# Designing a helical minibinder against TRS31

The target is TRS31, a putative subunit of the trafficking protein particle complex from *Encephalitozoon cuniculi*.

Target sequence: MSYLVCGMIEYLMEQRSDIEADLKSIGYEVGIKLLELCNFEREVRISTLLYRATFDLLSLVSDSDRRVEKARDVDRTYLLTDSDGLFSRFISVPDEWNGLSADSIVCGMIQAALMASGYDSEVTAFPEPSENLPNRVIFQIRILDL

The binding site is a largely helical, hydrophobic surface bordered by charged side chains. The binder is an 80-residue miniprotein that covers it with three helices.

Starting binder sequence: MSKKEKNEERREKLRKEMAKKLGVSPDEITTQEAVMLLAMEELIALYPDEMEFIADIFKNYKPVNPKLVDKLYEKMKKEN

A model of the two together, with the target as the first chain:
Amino acid sequence: MSYLVCGMIEYLMEQRSDIEADLKSIGYEVGIKLLELCNFEREVRISTLLYRATFDLLSLVSDSDRRVEKARDVDRTYLLTDSDGLFSRFISVPDEWNGLSADSIVCGMIQAALMASGYDSEVTAFPEPSENLPNRVIFQIRILDL
Amino acid sequence: MSKKEKNEERREKLRKEMAKKLGVSPDEITTQEAVMLLAMEELIALYPDEMEFIADIFKNYKPVNPKLVDKLYEKMKKEN
Repeated sequence: MSYLVCGMIEYLMEQRSDIEADLKSIGYEVGIKLLELCNFEREVRISTLLYRATFDLLSLVSDSDRRVEKARDVDRTYLLTDSDGLFSRFISVPDEWNGLSADSIVCGMIQAALMASGYDSEVTAFPEPSENLPNRVIFQIRILDL
Repeated sequence: MSKKEKNEERREKLRKEMAKKLGVSPDEITTQEAVMLLAMEELIALYPDEMEFIADIFKNYKPVNPKLVDKLYEKMKKEN
């Protein structure tokens, strides 16, 4: 059992904060620092950015299988499937916080990677576990108008 | 340079920069630990009055070496 999840989540709930937003905010700042420390180059094309910046950024920590695909019927929307969520692999969220994912930190990291190349975005984590991939997560990435 | 080689260069740079920040050898820190310690730092920035509590949480979090948590905590305490 991971005690980090329980302690951190309980603290955030006691502050009466929007936990998802706080986790994304932390992830955004971590993402910015990683991009700066690792000399990530600015990308001009969204397709290249989604494959290089987000995959390369997340693979700093792990080499889990990741795929990006454009959402079929939704404009400016992409789905990044990660076979093993960066934080949810170590962190369990209690059931009473239904729908909250520890990988919301990763959502912020993805936002930072996109913003570094001038793309404002909305990123949401959807846990999608399977029998063989208990920590599988899908990140919905929606590129916002400027 | 291949995508794999470029990413290994980035991992090495991340370890070197975090090691320099903490006063340890790059061999004493993994990239995973580096990312977790950056997350700790940002959580403390969001809730600075809870610095000790947050550091205690991260000392119990695997896979982070508790000695590295202590070094970051002391560095942040001196800067504040």

Binder helix 1 lies against target Leu37, Cys38 and Leu60. Helix 2 crosses target Ile26, Val30, Leu34 and Val61, while helix 3 reaches target Leu4, Met8, Phe90 and Ile91.

All structures here are computer models, and all effects on binding are calculated from them, not measured. Each round mutates the working design, the best variant so far, and is compared with it.

## Both flanks of the interface

Round 1 introduces R11K/Y61N/K62F, which is predicted to boost binding. Binder Lys11 still rests on target Leu60 but gives up the arginine's backbone hydrogen bonds and its salt bridge to target Asp63. Binder Tyr61 had covered target Leu4, Phe90 and Ile91; the smaller Asn61 instead hydrogen-bonds to target Ser2 and touches Val5. Binder Phe62, replacing a lysine with no lasting contact, takes over Phe90 and Ile91.

An aromatic ring suits that hydrophobic loop and may account for the gain, but the three mutations are not tested separately. All three enter the working design.

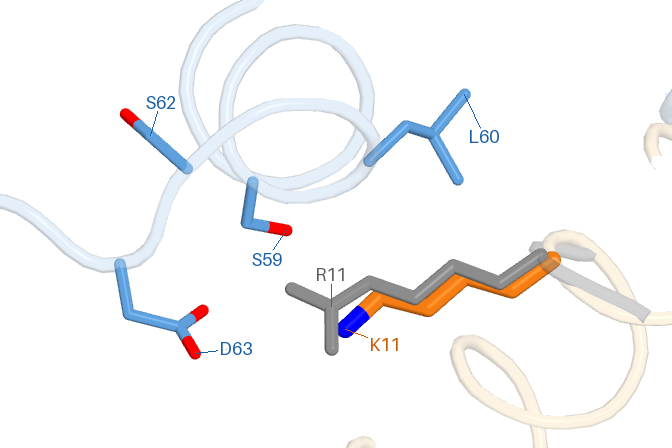
R11K beside target Ser59, Leu60 and Asp63, with the old side chain gray, the new one orange and target residues blue. Only one of the repeated predictions is pictured each time, with dashes for its possible hydrogen bonds; the text counts only contacts that most of the models share.

## The middle of helix 2

Round 2 tries E42K, and the calculation disfavors it. Binder Glu42 forms a salt bridge with target Lys33 while sitting near the like-charged Glu29. Lysine pairs with Glu29 instead, losing the bridge to Lys33 and the contact with target Val30. Between opposite charges, a reversal may simply trade one repulsion for another, here with less packing. Glu42 stays.

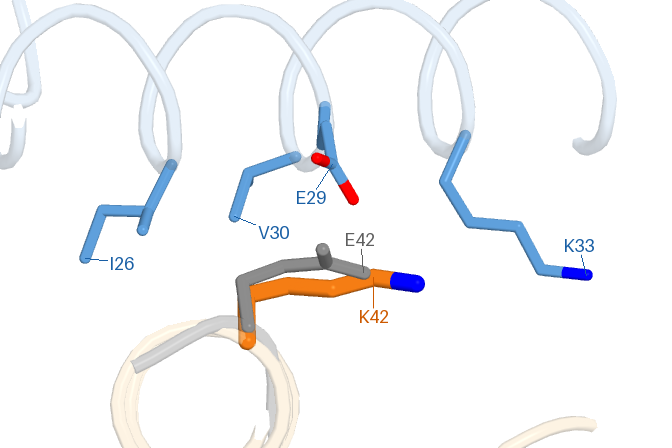
E42K with target Ile26, Glu29, Val30 and Lys33.

In round 3, L38V gives a far poorer predicted binder. Binder Leu38 nestles against target Val30 and Leu34. The valine variant cannot be placed reliably on the target, so its contacts are unknown. Valine is shorter and less suited to a helix, and it plausibly fails to fill this hydrophobic space. The leucine is kept.

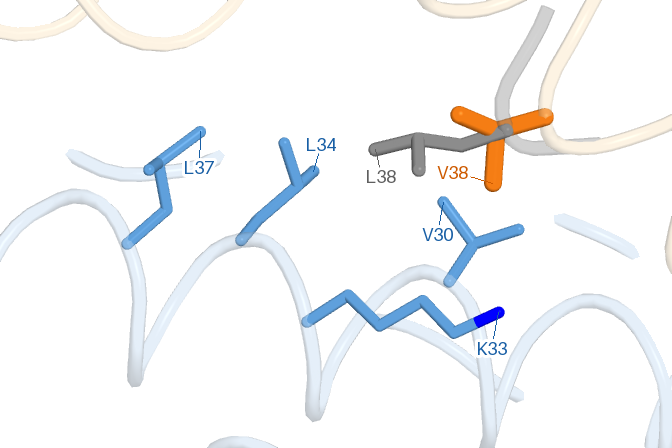
L38V with target Val30, Lys33, Leu34 and Leu37.

## Helix 1 beside target Leu37

E17F, in round 4, is predicted to boost binding slightly. Both the old and the new side chain lie against target Leu37, but a phenyl ring is probably a better neighbor for leucine than a carboxylate is. A few packing contacts elsewhere lapse, and binder Lys3 regains a salt bridge with target Asp56. Phe17 is carried forward.

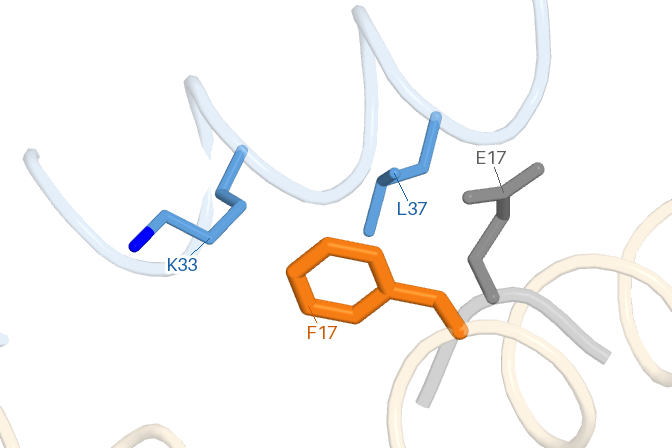
E17F with target Lys33 and Leu37.

## Across helices 2 and 3

Round 5 combines T31E/L46I/F53K and yields a poorer predicted binder. Binder residue 31 stays against target Leu60, and residue 46 moves from target Asp22 to Ile26. Binder Phe53 had covered target Leu4 and Met8, whereas Lys53 forms a salt bridge with target Glu96 and leans on Trp97. The whole binder also shifts on the target.

Leaving the hydrophobic patch may cost more than the new bridge returns, although no single mutation can be blamed. None is kept.

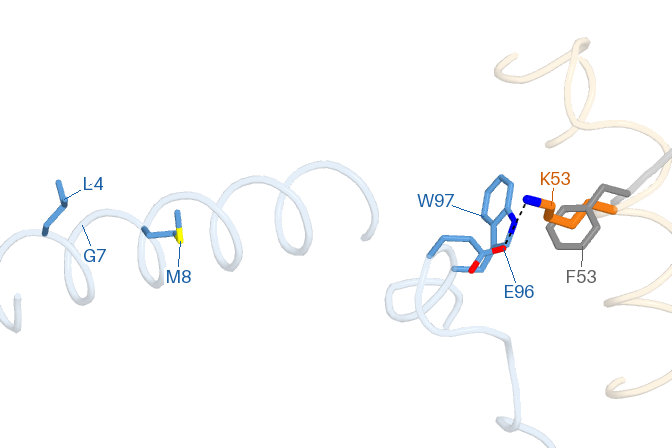
F53K with target Leu4, Met8, Glu96 and Trp97.

## Around target Leu60 and Cys38

The calculation slightly favors N7H in round 6. Binder Asn7 offers a hydrogen bond to target Ser59, while the histidine ring lies against both Ser59 and Leu60. Binder Arg10 and Thr31 also gain hydrogen bonds to the target backbone, at Cys38 and Leu60 respectively, so the small benefit could be indirect. His7 joins the working design.

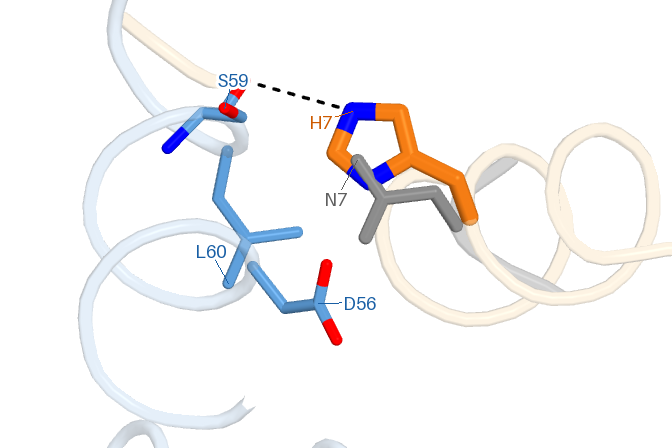
N7H with target Asp56, Ser59 and Leu60.

Round 7 tests H7E, and predicted binding is essentially unchanged. Glutamate loses the ring's packing and comes near the negative charge of target Asp63, and both newly gained backbone hydrogen bonds disappear. These contacts would suggest a penalty, so they do not explain the result. His7 remains.

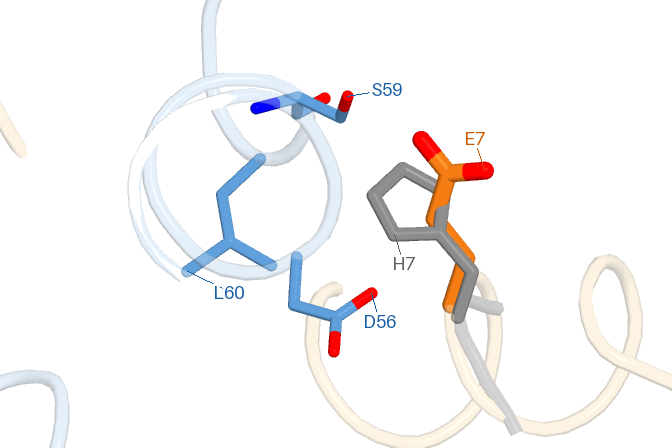
H7E with target Asp56, Ser59 and Leu60.

In round 8, R10L/Q32F/E50Y is predicted to diminish binding sharply. Binder Arg10 lies along target Cys38 and Phe40 and hydrogen-bonds to the Cys38 backbone; leucine keeps only the packing against Cys38. Binder Phe32 settles on target Leu86 and Phe90, where glutamine only grazed Val61 and Phe90. Binder Tyr50 adds packing and a hydrogen bond with target Tyr11, where glutamate had no stable partner. Meanwhile, binder His7 turns from target Ser59 and Leu60 toward Asp56.

Losing arginine's reach and hydrogen-bond donors is one plausible cause, but either new ring could also be disruptive. All three mutations are dropped.

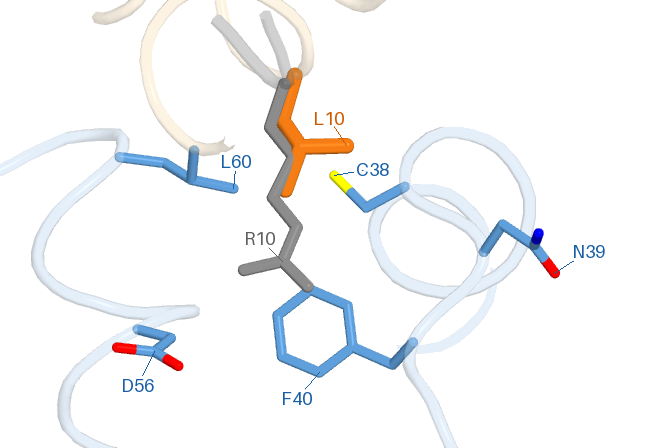
R10L with target Cys38, Phe40, Asp56 and Leu60.

H7Y, in round 9, is disfavored by the calculation. Tyrosine keeps histidine's contacts with target Ser59 and Leu60 and adds a hydrogen bond to the Ser59 backbone. Elsewhere, binder Thr31 loses its backbone hydrogen bond and Glu42 its salt bridge.

The larger ring may be harder to accommodate. Since glutamate loses the local packing at no cost and tyrosine keeps it yet fares worse, that packing alone cannot explain the preferences at position 7. Histidine is retained.

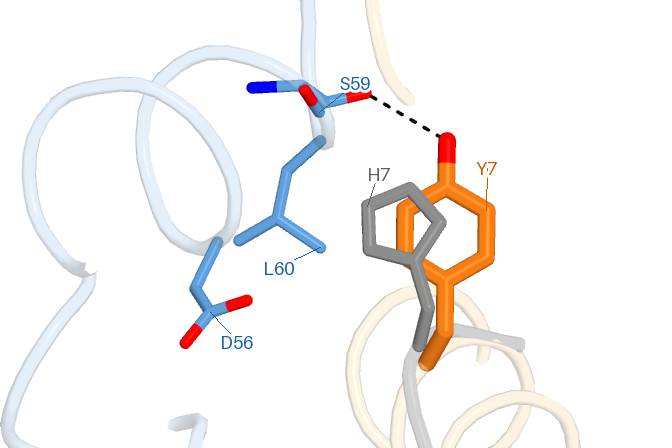
H7Y with target Asp56, Ser59 and Leu60.

Round 10 makes V35I, and the result is a poorer predicted binder. Binder Val35 fits against target Leu34 and Val61. Isoleucine touches both and also reaches Leu60, but binder Thr31 loses its hydrogen bond to that residue's backbone, and binder Ala39 parts from target Phe87. The space may already be full, so that an extra carbon displaces the neighbors. Val35 stays.

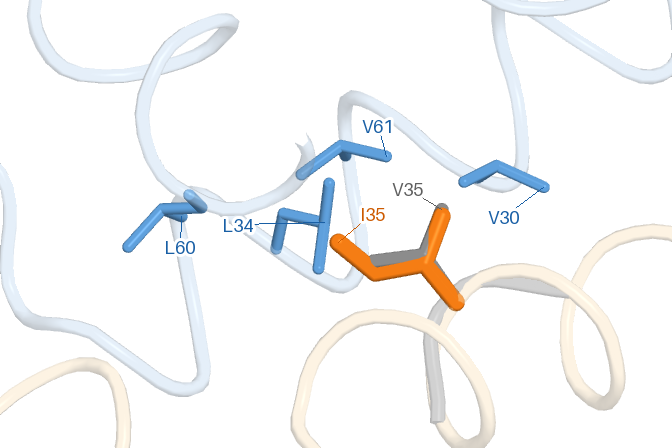
V35I with target Val30, Leu34, Leu60 and Val61.

## Helix 4 and the rim of helix 1

K75I leaves predicted binding about the same in round 11. Binder position 75 is on helix 4, where neither lysine nor isoleucine makes a persistent target contact, which probably explains the indifference. The working design keeps Lys75.

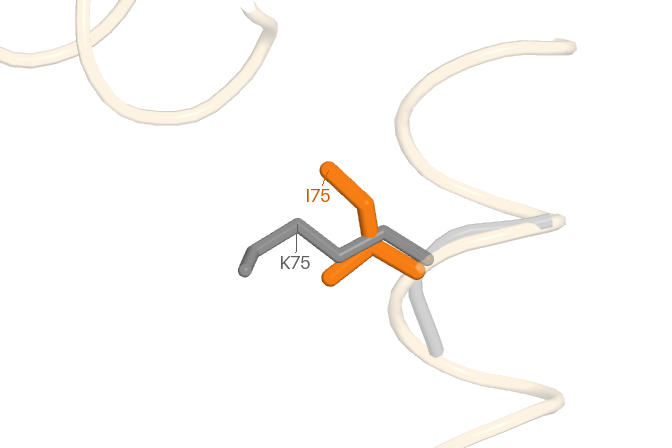
K75I, with no target residue close enough to be drawn.

In round 12, K13N is neither favored nor disfavored. Binder Lys13 only brushes target Leu37 and Asn39, and asparagine just skims Leu37, so there seems little to lose. The salt bridge from binder Glu42 to target Lys33 also disappears without evident cost, a caution against blaming that bridge alone in rounds 2 and 9. The mutation is not adopted.

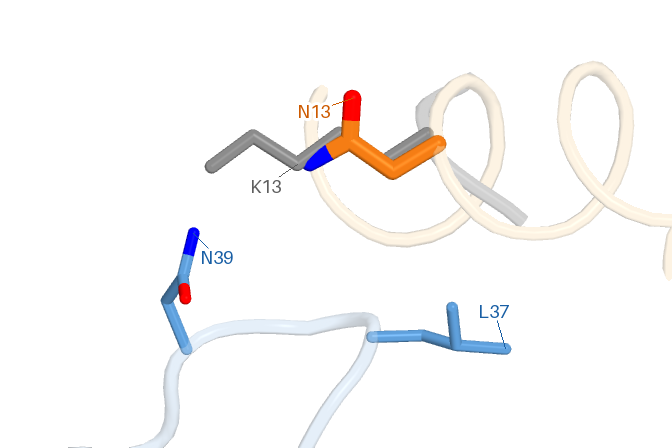
K13N with target Leu37 and Asn39.

## The target's N-terminal helices

Round 13 brings L46Y, an about equally good predicted binder. Binder Leu46 contacts target Asp22 and Ile26. Tyrosine preserves both contacts, reaches Ser25 and hydrogen-bonds to Asp22, while binder Arg10 and Thr31 lose their bonds to the target backbone. Gains and losses may cancel, and a hydrogen bond that competes with water often adds little. Leu46 remains.

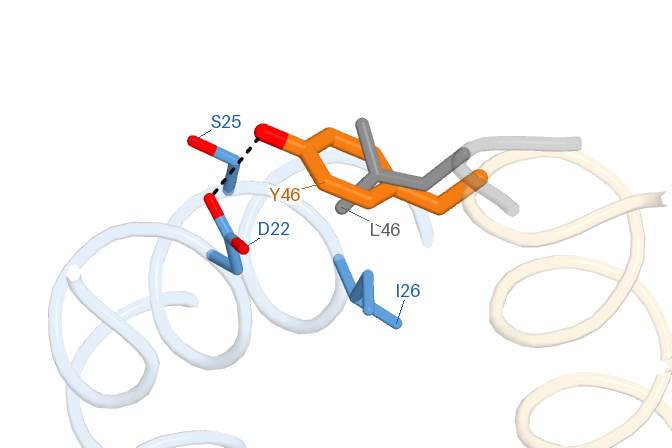
L46Y with target Asp22, Ser25 and Ile26.

With F53L in round 14, the design becomes a slightly better predicted binder. In the working design, Phe53 touches only target Met8, whereas leucine reaches both Leu4 and Met8. Binder Tyr47 and Ile54 also close in on Met8. The smaller hydrophobic side chain appears to let its neighbors fit more snugly, and Leu53 is kept.

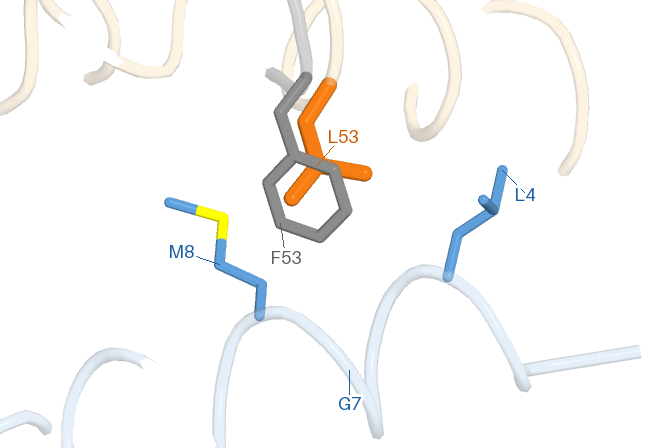
F53L with target Leu4, Gly7 and Met8.

## The interface as a whole

The best design carries N7H/R11K/E17F/F53L/Y61N/K62F and is a far better predicted binder than the start.

Final binder sequence: MSKKEKHEERKEKLRKFMAKKLGVSPDEITTQEAVMLLAMEELIALYPDEMELIADIFKNNFPVNPKLVDKLYEKMKKEN

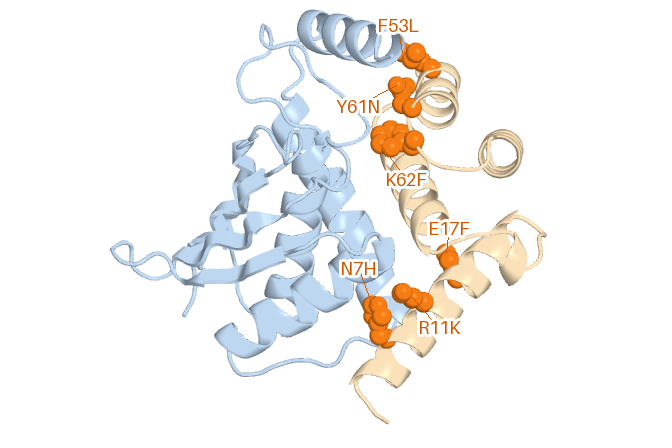
The whole final complex, with the target pale blue, the binder pale orange and side chains that differ from the start as orange spheres.

For this target, the predictions favor a closely fitted hydrophobic center on binder helix 2: leucine at 38 against target Val30 and Leu34, and valine at 35 against target Leu34 and Val61. Beside it, glutamate is preferred to lysine at binder position 42.

On one flank, they favor leucine at binder position 53, over target Leu4 and Met8. Binder Phe62 covers target Phe87, Phe90 and Ile91, though it is supported only together with Asn61 and Lys11. On the other flank, binder Phe17 against target Leu37 helps a little, histidine or glutamate serves at position 7, and Arg10 seems worth preserving against target Cys38 and Phe40. Binder positions 13, 46 and 75 tolerate the mutations tried.

The predictions argue against shortening binder Leu38, enlarging Val35, reversing the charge at 42 or placing tyrosine at 7. Lysine at 53 and leucine at 10 are suspect too, although each appears only in combination. Across this site, they favor side chains that fit the available space over those that merely add contacts.